The target is phosphopantetheine adenylyltransferase from Micromonospora: MVPVHGSLAVYPGTFDPFTPGHRDLVARARVMFDQIIVLLAVNADKRPTAEATARAVHVRDAMPAAWGNVEVDTWTGLTTAYCLRRGATVIVRGLRTAADLRHEYQLAAMNEQLGIQTVWLPSRPQLAATSSTVARAYRSAQSAR

The starting antibody Fv, with its heavy (H:) and light (L:) chains each numbered sequentially: VH: QVQLQESGPGLVKPSETLSLTCTVSGFSVSNIAMHWVRQAPGKGLEWLGVILGNGITYYNTPFTSRLTISVDTSKNQFSLKLSSVTAADTAVYYCARRKFTYIDHWGQGTLVTVSS VL: EIVLTQSPDFQSVTPKEKVTITCRASQSVSRYLHWYQQKPDQSPKLLIKHASRLESGIPSRFSGSGSGTDFTLTINSLEAEDAATYYCQQGYDVLATFGQGTKLEIK

Predicted structure:
């Protein structure tokens, strides 16, 4: 699959910690978009700028150096303000459950008014570890019908 | 292979509109961001504006009233129009592909001369 | 508007010497400072992205450093083909800006 050229995508989160699930989501997103920024949300009231820089280095080091289309950055404030500042046009979000979808839809709808699209990716590592068990239970329930 | 090719008239009369196209080959212009940059003879690079992958444009402040940048996805082309030109608009004009926040590929440039 | 000021404007240089070009931003641009080389009658070419990352295919004698407001492009052992004009560009703001350029000529 050829990535969409010129699209600068932003994957925002606290990433405290940066988990294997987050890394997997970046691995999938980086082949869909030409450029990805993993954006660490920083609360200036709670964490100094020097600590945020160290966290960004740690997060980048948790991903292969060969991922040349992945950058890590820090930001205090709205992700959409970051996108407008940099000229980023896509926000990537992880989606854990269907219950989160209502909130995610509301955020995406507001972002669209600023010209920023939202792409959701399901959490795969948790889903993979759970899905074999859930799939067996689902098939068993359907057979009993 | 990516190629960017600017084209348009080499000579434009004062007060008229300068109109250029940037033809892209090697991939689709859908969702790509493109800068326009110019260089007067013997001078440095001057950023004119950018069109982002979603179609939103940003223009350098001196040009906001005269400059239009657009994209035609069916023709795989970007366009630039600069109205009310003067001799000061004589320059080589480049289209330049934006990647992250840098330019990874420049067109060859096309000279536009504004003269009576 | 973020203004980039390069130094020097012009430098006459001897092959094999180390050359240093600076770029100063009027406000912080973080690491989003990029360097381009433009040889006579050619289009610019990307050398360094994000202050210090060498673009693929660029000789290792080129290097970049800095963050915030002060940036440096270094050519560690100048070669004749490095005679060109060098530009810095900030990408911190979607409204891009370029430095005025630094011209290197071979003695």

All structures and binding outcomes here are computed predictions, untested by experiment.

## Design 1

H:Asn31 makes a backbone hydrogen bond with target Ser7, while H:Phe100 rests against target Leu8, Gln35, Ile37, Asn69 and Glu71. Will H:N31K and H:F100G let the binder engage the target more strongly?

Yes, far more strongly, the prediction says, and this becomes the working design. Both new residues only graze the target, but L:His50 gains a hydrogen bond to target Gln35. Removing the ring may let neighbouring loops settle better, though either substitution could be responsible.

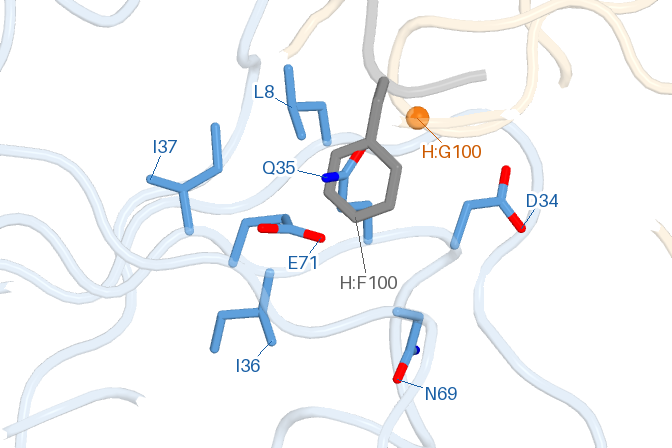
H:F100G near target Leu8, Gln35 and Ile37, with the old side chain gray, the new residue orange and the target blue. Dashes in these pictures mark polar contacts in a single prediction; the text follows the consensus of the predictions, so the two can differ.

## Design 2

H:Ile32 brushes target His5 and Gly6. How does H:I32V change affinity?

Predicted affinity stays about level, so we keep isoleucine. The shorter valine makes no lasting contact, but there is apparently little to lose here.

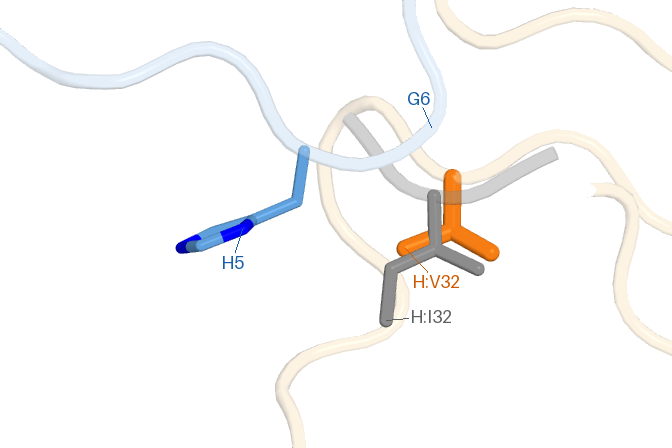
H:I32V beside target His5 and Gly6.

## Design 3

H:Asn54 lies against target Thr89 and hydrogen-bonds to the backbone of target Gly115. Weaker or stronger: the binder with H:N54Y?

Far weaker in the prediction, so asparagine stays. The binder cannot be placed reliably, perhaps because the bulky ring does not fit where a small amide reaches the backbone.

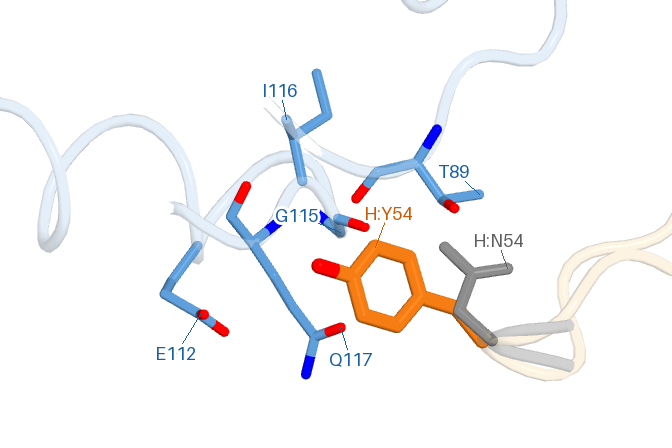
H:N54Y overlaid on the earlier pose, near target Thr89 and Gly115.

## Design 4

H:Arg98 hydrogen-bonds to the target backbone at Arg86 and Gly87, as L:Arg53 does at Gly68. Will H:R98Q with L:R53K tighten binding?

No, modelled binding is much weaker, and both arginines stay. The binder adopts a different pose, with H:Gln98 at target Met1, Val2 and Val4, and L:Lys53 without a steady partner. Arginine's long reach to backbone oxygens may help hold the earlier pose.

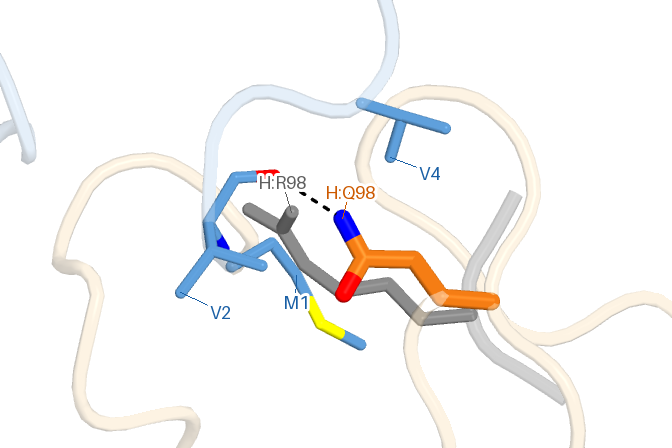
H:R98Q near target Met1, Val2 and Val4, with the old binder overlaid on the new pose.

## Design 5

H:Tyr58 grazes target Leu84, and L:Arg31 forms a salt bridge with target Glu71. What do H:Y58K and L:R31D do to affinity?

They are predicted to lower it, and we keep neither. H:Lys58 still skims Leu84, while L:Asp31 puts a negative charge beside Glu71. Repulsion is a likely cause, though losing the tyrosine may also matter.

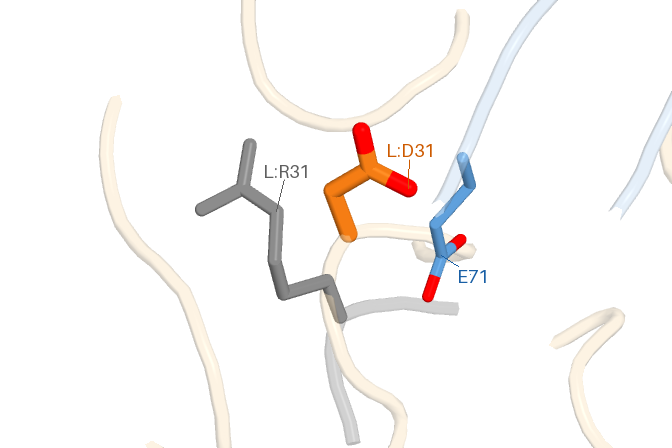
L:R31D beside target Glu71.

## Design 6

H:Lys31 lightly touches target His5 through Ser7, and H:Gly100 skims target Leu8, Asp34 and Gln35. Will H:K31Q and H:G100F give a stronger hold?

No, a far weaker one is expected, and the working design stands. The restored ring meets target Leu8, Gln35, Ile37 and Glu71, but L:His50 loses its bond to Gln35. Together with design 1, this suggests the ring costs more than it contributes, although position 31 changes both times.

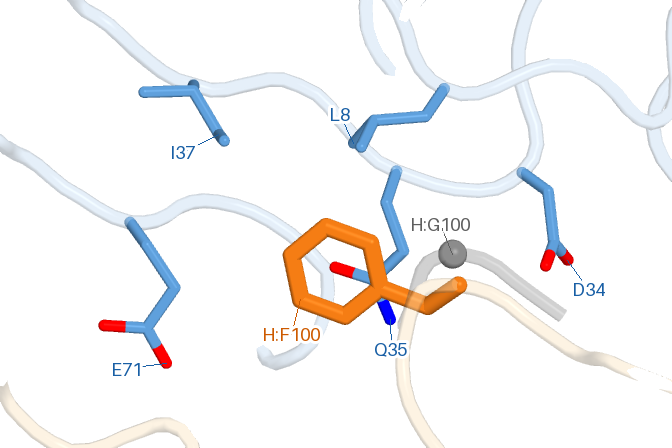
H:G100F among target Leu8, Gln35, Ile37 and Glu71.

## Design 7

L:Ser30 just reaches target Asp73. Is the binder weaker or stronger with L:S30N?

Neither, by prediction, so the working design is unchanged. Asparagine only brushes target Val72 and Asp73, presumably too lightly to matter.

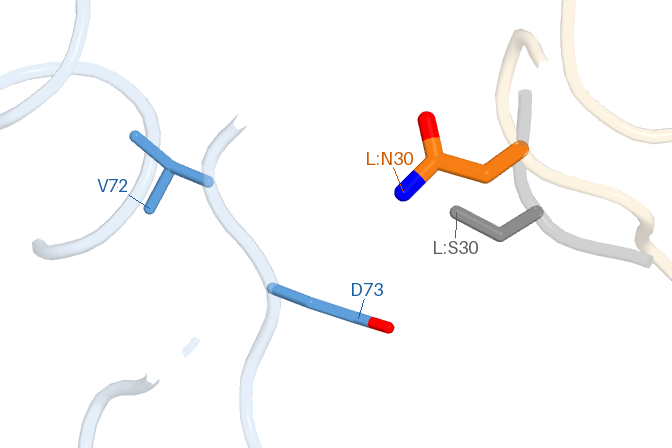
L:S30N beside target Val72 and Asp73.

## Design 8

L:Gln27 grazes target Arg85. L:Val94 nestles against target Arg85 through Gly87, bonding backbone to backbone with Arg85. Will L:Q27D and L:V94Q strengthen engagement?

No, computed binding is far weaker, and both are dropped. No dependable pose emerges. Replacing compact valine with flexible, polar glutamine may disturb the backbone pairing, but the aspartate's effect cannot be separated out.

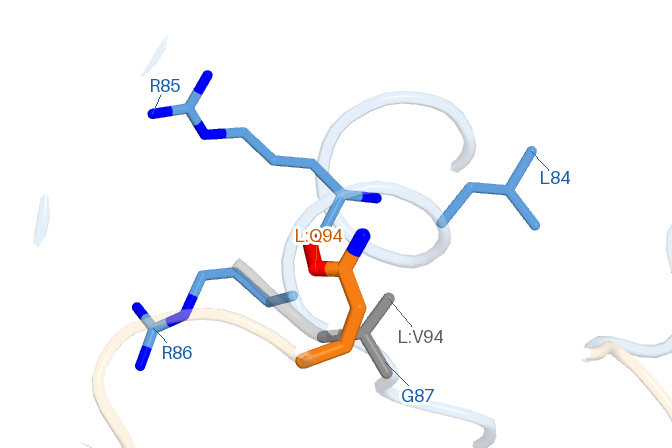
L:V94Q with target Arg85, Arg86 and Gly87.

## Design 9

Recall that H:Tyr58 makes only glancing contact with target Leu84. How does H:Y58V change affinity?

Predicted affinity falls sharply, so tyrosine stays. Valine has no stable contact, and elsewhere the salt bridge from L:Arg31 to target Glu71 disappears, as does the bond from L:Gly91 to target Arg86. The large ring may help position the wider interface.

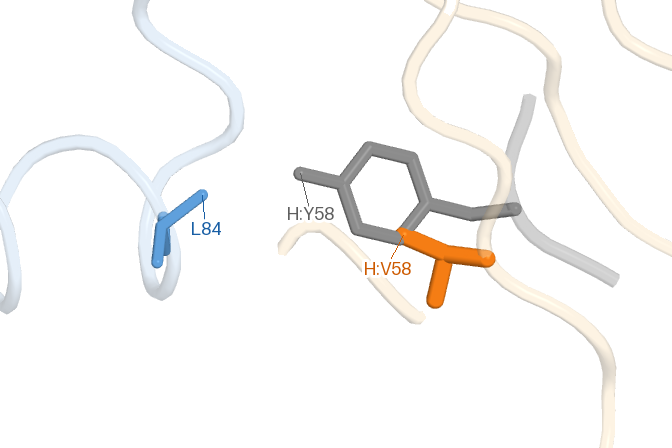
H:Y58V near target Leu84.

## Design 10

Suppose H:Tyr58 keeps its ring beside target Leu84 and loses only its hydroxyl. Weaker or stronger with H:Y58F?

Weaker, as modelled, and tyrosine again stays. Phenylalanine sits more snugly on Leu84, yet L:Gly91 loses its bond to target Arg86. The hydroxyl seems to supply something that packing alone cannot.

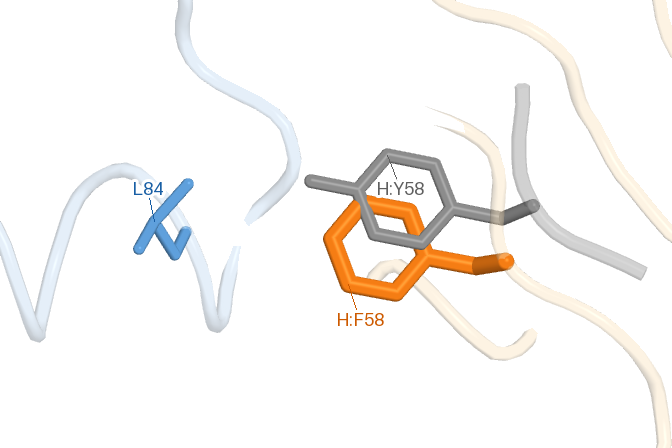
H:Y58F against target Leu84.

## Design 11

H:Thr101 skims target Leu8, Gln35 and Arg86. Will H:T101H make the binder hold more strongly?

No, about as strongly in the prediction, so we retain threonine. Histidine hydrogen-bonds to target Gln35 and Glu71, but L:His50 and L:Arg31 lose their respective bonds to those same residues. The gains and losses plausibly cancel.

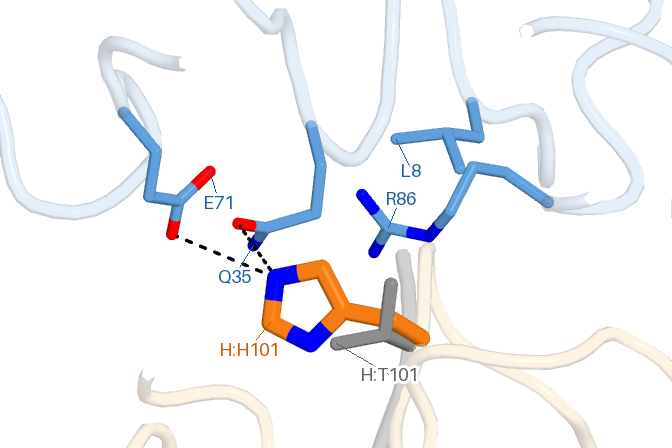
H:T101H near target Gln35 and Glu71.

## Design 12

L:Tyr32 leans on target Glu71 and Arg86, while L:Tyr92 lies against Arg86 and bonds to it through the backbone. How do L:Y32G and L:Y92E affect affinity?

They are expected to lower it greatly, and neither is kept. The binder's placement becomes uncertain. Removing both rings may leave Arg86 poorly supported, though we cannot apportion the loss.

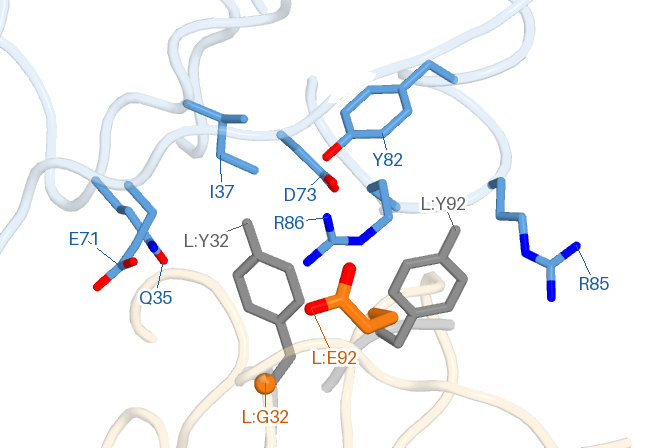
L:Y32G and L:Y92E overlaid on the earlier pose, near target Glu71, Asp73 and Arg86.

## Design 13

H:Arg98 bonds to the target backbone at Arg86 and Gly87, and L:His50 to target Gln35. Weaker or stronger: the binder with H:R98L and L:H50R?

Much weaker by computation, so the working design stands. There is no trustworthy pose to inspect. Leucine's side chain cannot donate hydrogen bonds, and the new arginine may crowd Gln35; either could contribute.

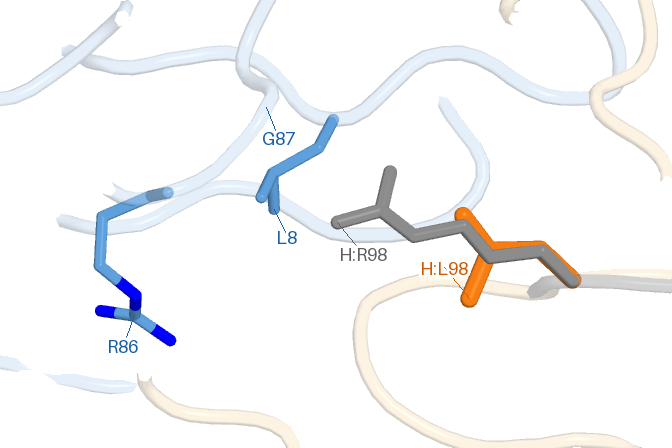
H:R98L overlaid on the earlier pose, near target Leu8, Arg86 and Gly87.

## Design 14

H:Gly53 brushes target Gly6, and L:Ser30 grazes target Asp73. Will H:G53N with L:S30N engage the target more strongly?

Yes, predicted binding is stronger, and this becomes the working design. H:Asn53 hydrogen-bonds to target Thr89, and L:Asn30 to Asp73. Since L:S30N alone makes little difference, H:Asn53 probably drives the gain, by itself or in concert with L:Asn30.

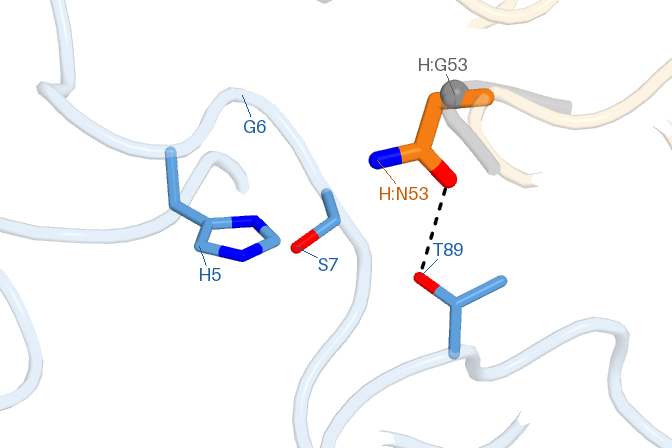
H:G53N near target Gly6, Ser7 and Thr89.

## Design 15

H:Asn53 now bonds to target Thr89, while L:Asp93 scarcely reaches target Arg85. How do H:N53S and L:D93E change affinity?

Modelled affinity drops, so neither carries forward. L:Glu93 gains a salt bridge with Arg85, but the shorter H:Ser53 loses the Thr89 bond. The new charge pair apparently fails to compensate.

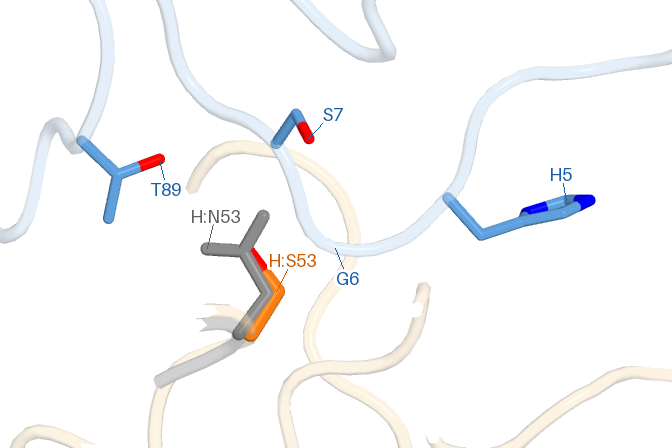
H:N53S near target Gly6, Ser7 and Thr89.

## Design 16

L:Tyr32 still rests on target Glu71 and Arg86. Weaker or stronger with L:Y32S?

Stronger, the prediction says, and serine joins the working design. It hydrogen-bonds to both residues. Elsewhere, H:Asn53 gains a bond to target Ser7, and H:Thr101 replaces L:His50 in bonding to target Gln35. A small hydroxyl side chain, which glycine lacks, may suit this charged patch better than a ring.

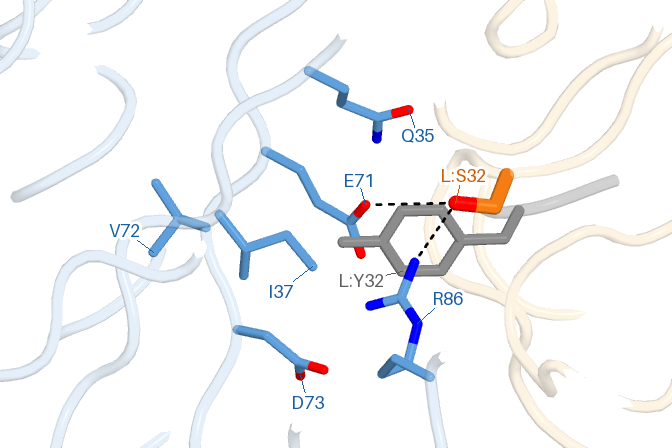
L:Y32S near target Glu71, Asp73 and Arg86.

## Design 17

L:Val94 fits against target Arg85, Arg86 and Gly87. Will L:V94F strengthen the hold?

No, it is predicted to weaken it, so valine stays. Phenylalanine keeps the backbone bond and packing at Arg85 but no longer lies against Arg86 and Gly87. The ring is probably too large to follow this turn.

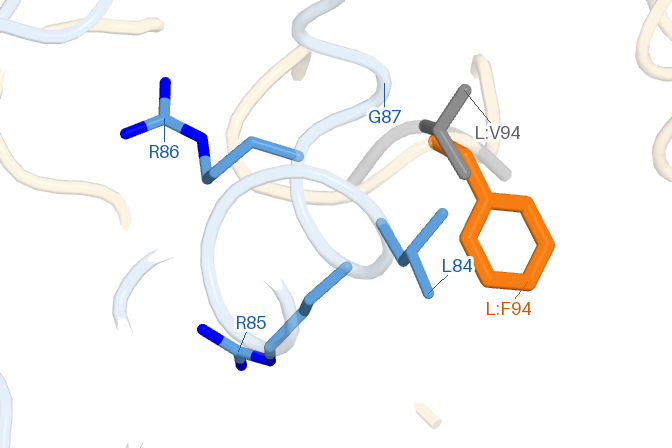
L:V94F beside target Arg85, Arg86 and Gly87.

## What does this target want?

Design 16 is the best overall, with a confidently modelled interface and predicted binding far stronger than at the start. It carries H:N31K, H:G53N, H:F100G, L:S30N and L:Y32S.

Its sequence is: VH: QVQLQESGPGLVKPSETLSLTCTVSGFSVSKIAMHWVRQAPGKGLEWLGVILNNGITYYNTPFTSRLTISVDTSKNQFSLKLSSVTAADTAVYYCARRKGTYIDHWGQGTLVTVSS VL: EIVLTQSPDFQSVTPKEKVTITCRASQSVNRSLHWYQQKPDQSPKLLIKHASRLESGIPSRFSGSGSGTDFTLTINSLEAEDAATYYCQQGYDVLATFGQGTKLEIK

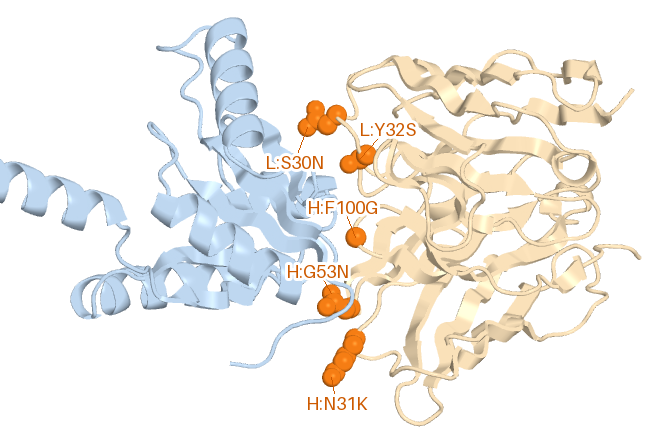
The final complex, with the target pale blue, the binder pale orange and side chains that differ from the start as orange spheres.

Along target Leu84 through Gly87, the predictions favor backbone hydrogen bonds and a close fit. That means a long donor at H:Arg98, a compact hydrophobic side chain at L:Val94 and a ring against Arg86 at L:Tyr92, although H:Arg98 and L:Tyr92 are tested only in paired substitutions. H:Tyr58 bonds to the Leu84 backbone in the final model, which may explain why its hydroxyl matters.

Around that stretch, they favor small polar side chains. H:Asn53 reaches target Ser7 and Thr89, H:Asn54 the backbone of target Gly115, and H:Thr101 target Gln35. L:Asn30 and L:Ser32 serve the target's charged patch of Glu71, Asp73 and Arg86, while H:Lys99 pairs with target Asp34. H:Gly100 is favored together with H:Lys31.

The predictions argue against large rings at H:54, L:94 and probably H:100, against replacing H:Tyr58, and probably against a negative charge facing target Glu71. An added contact is best judged alongside the contacts it displaces.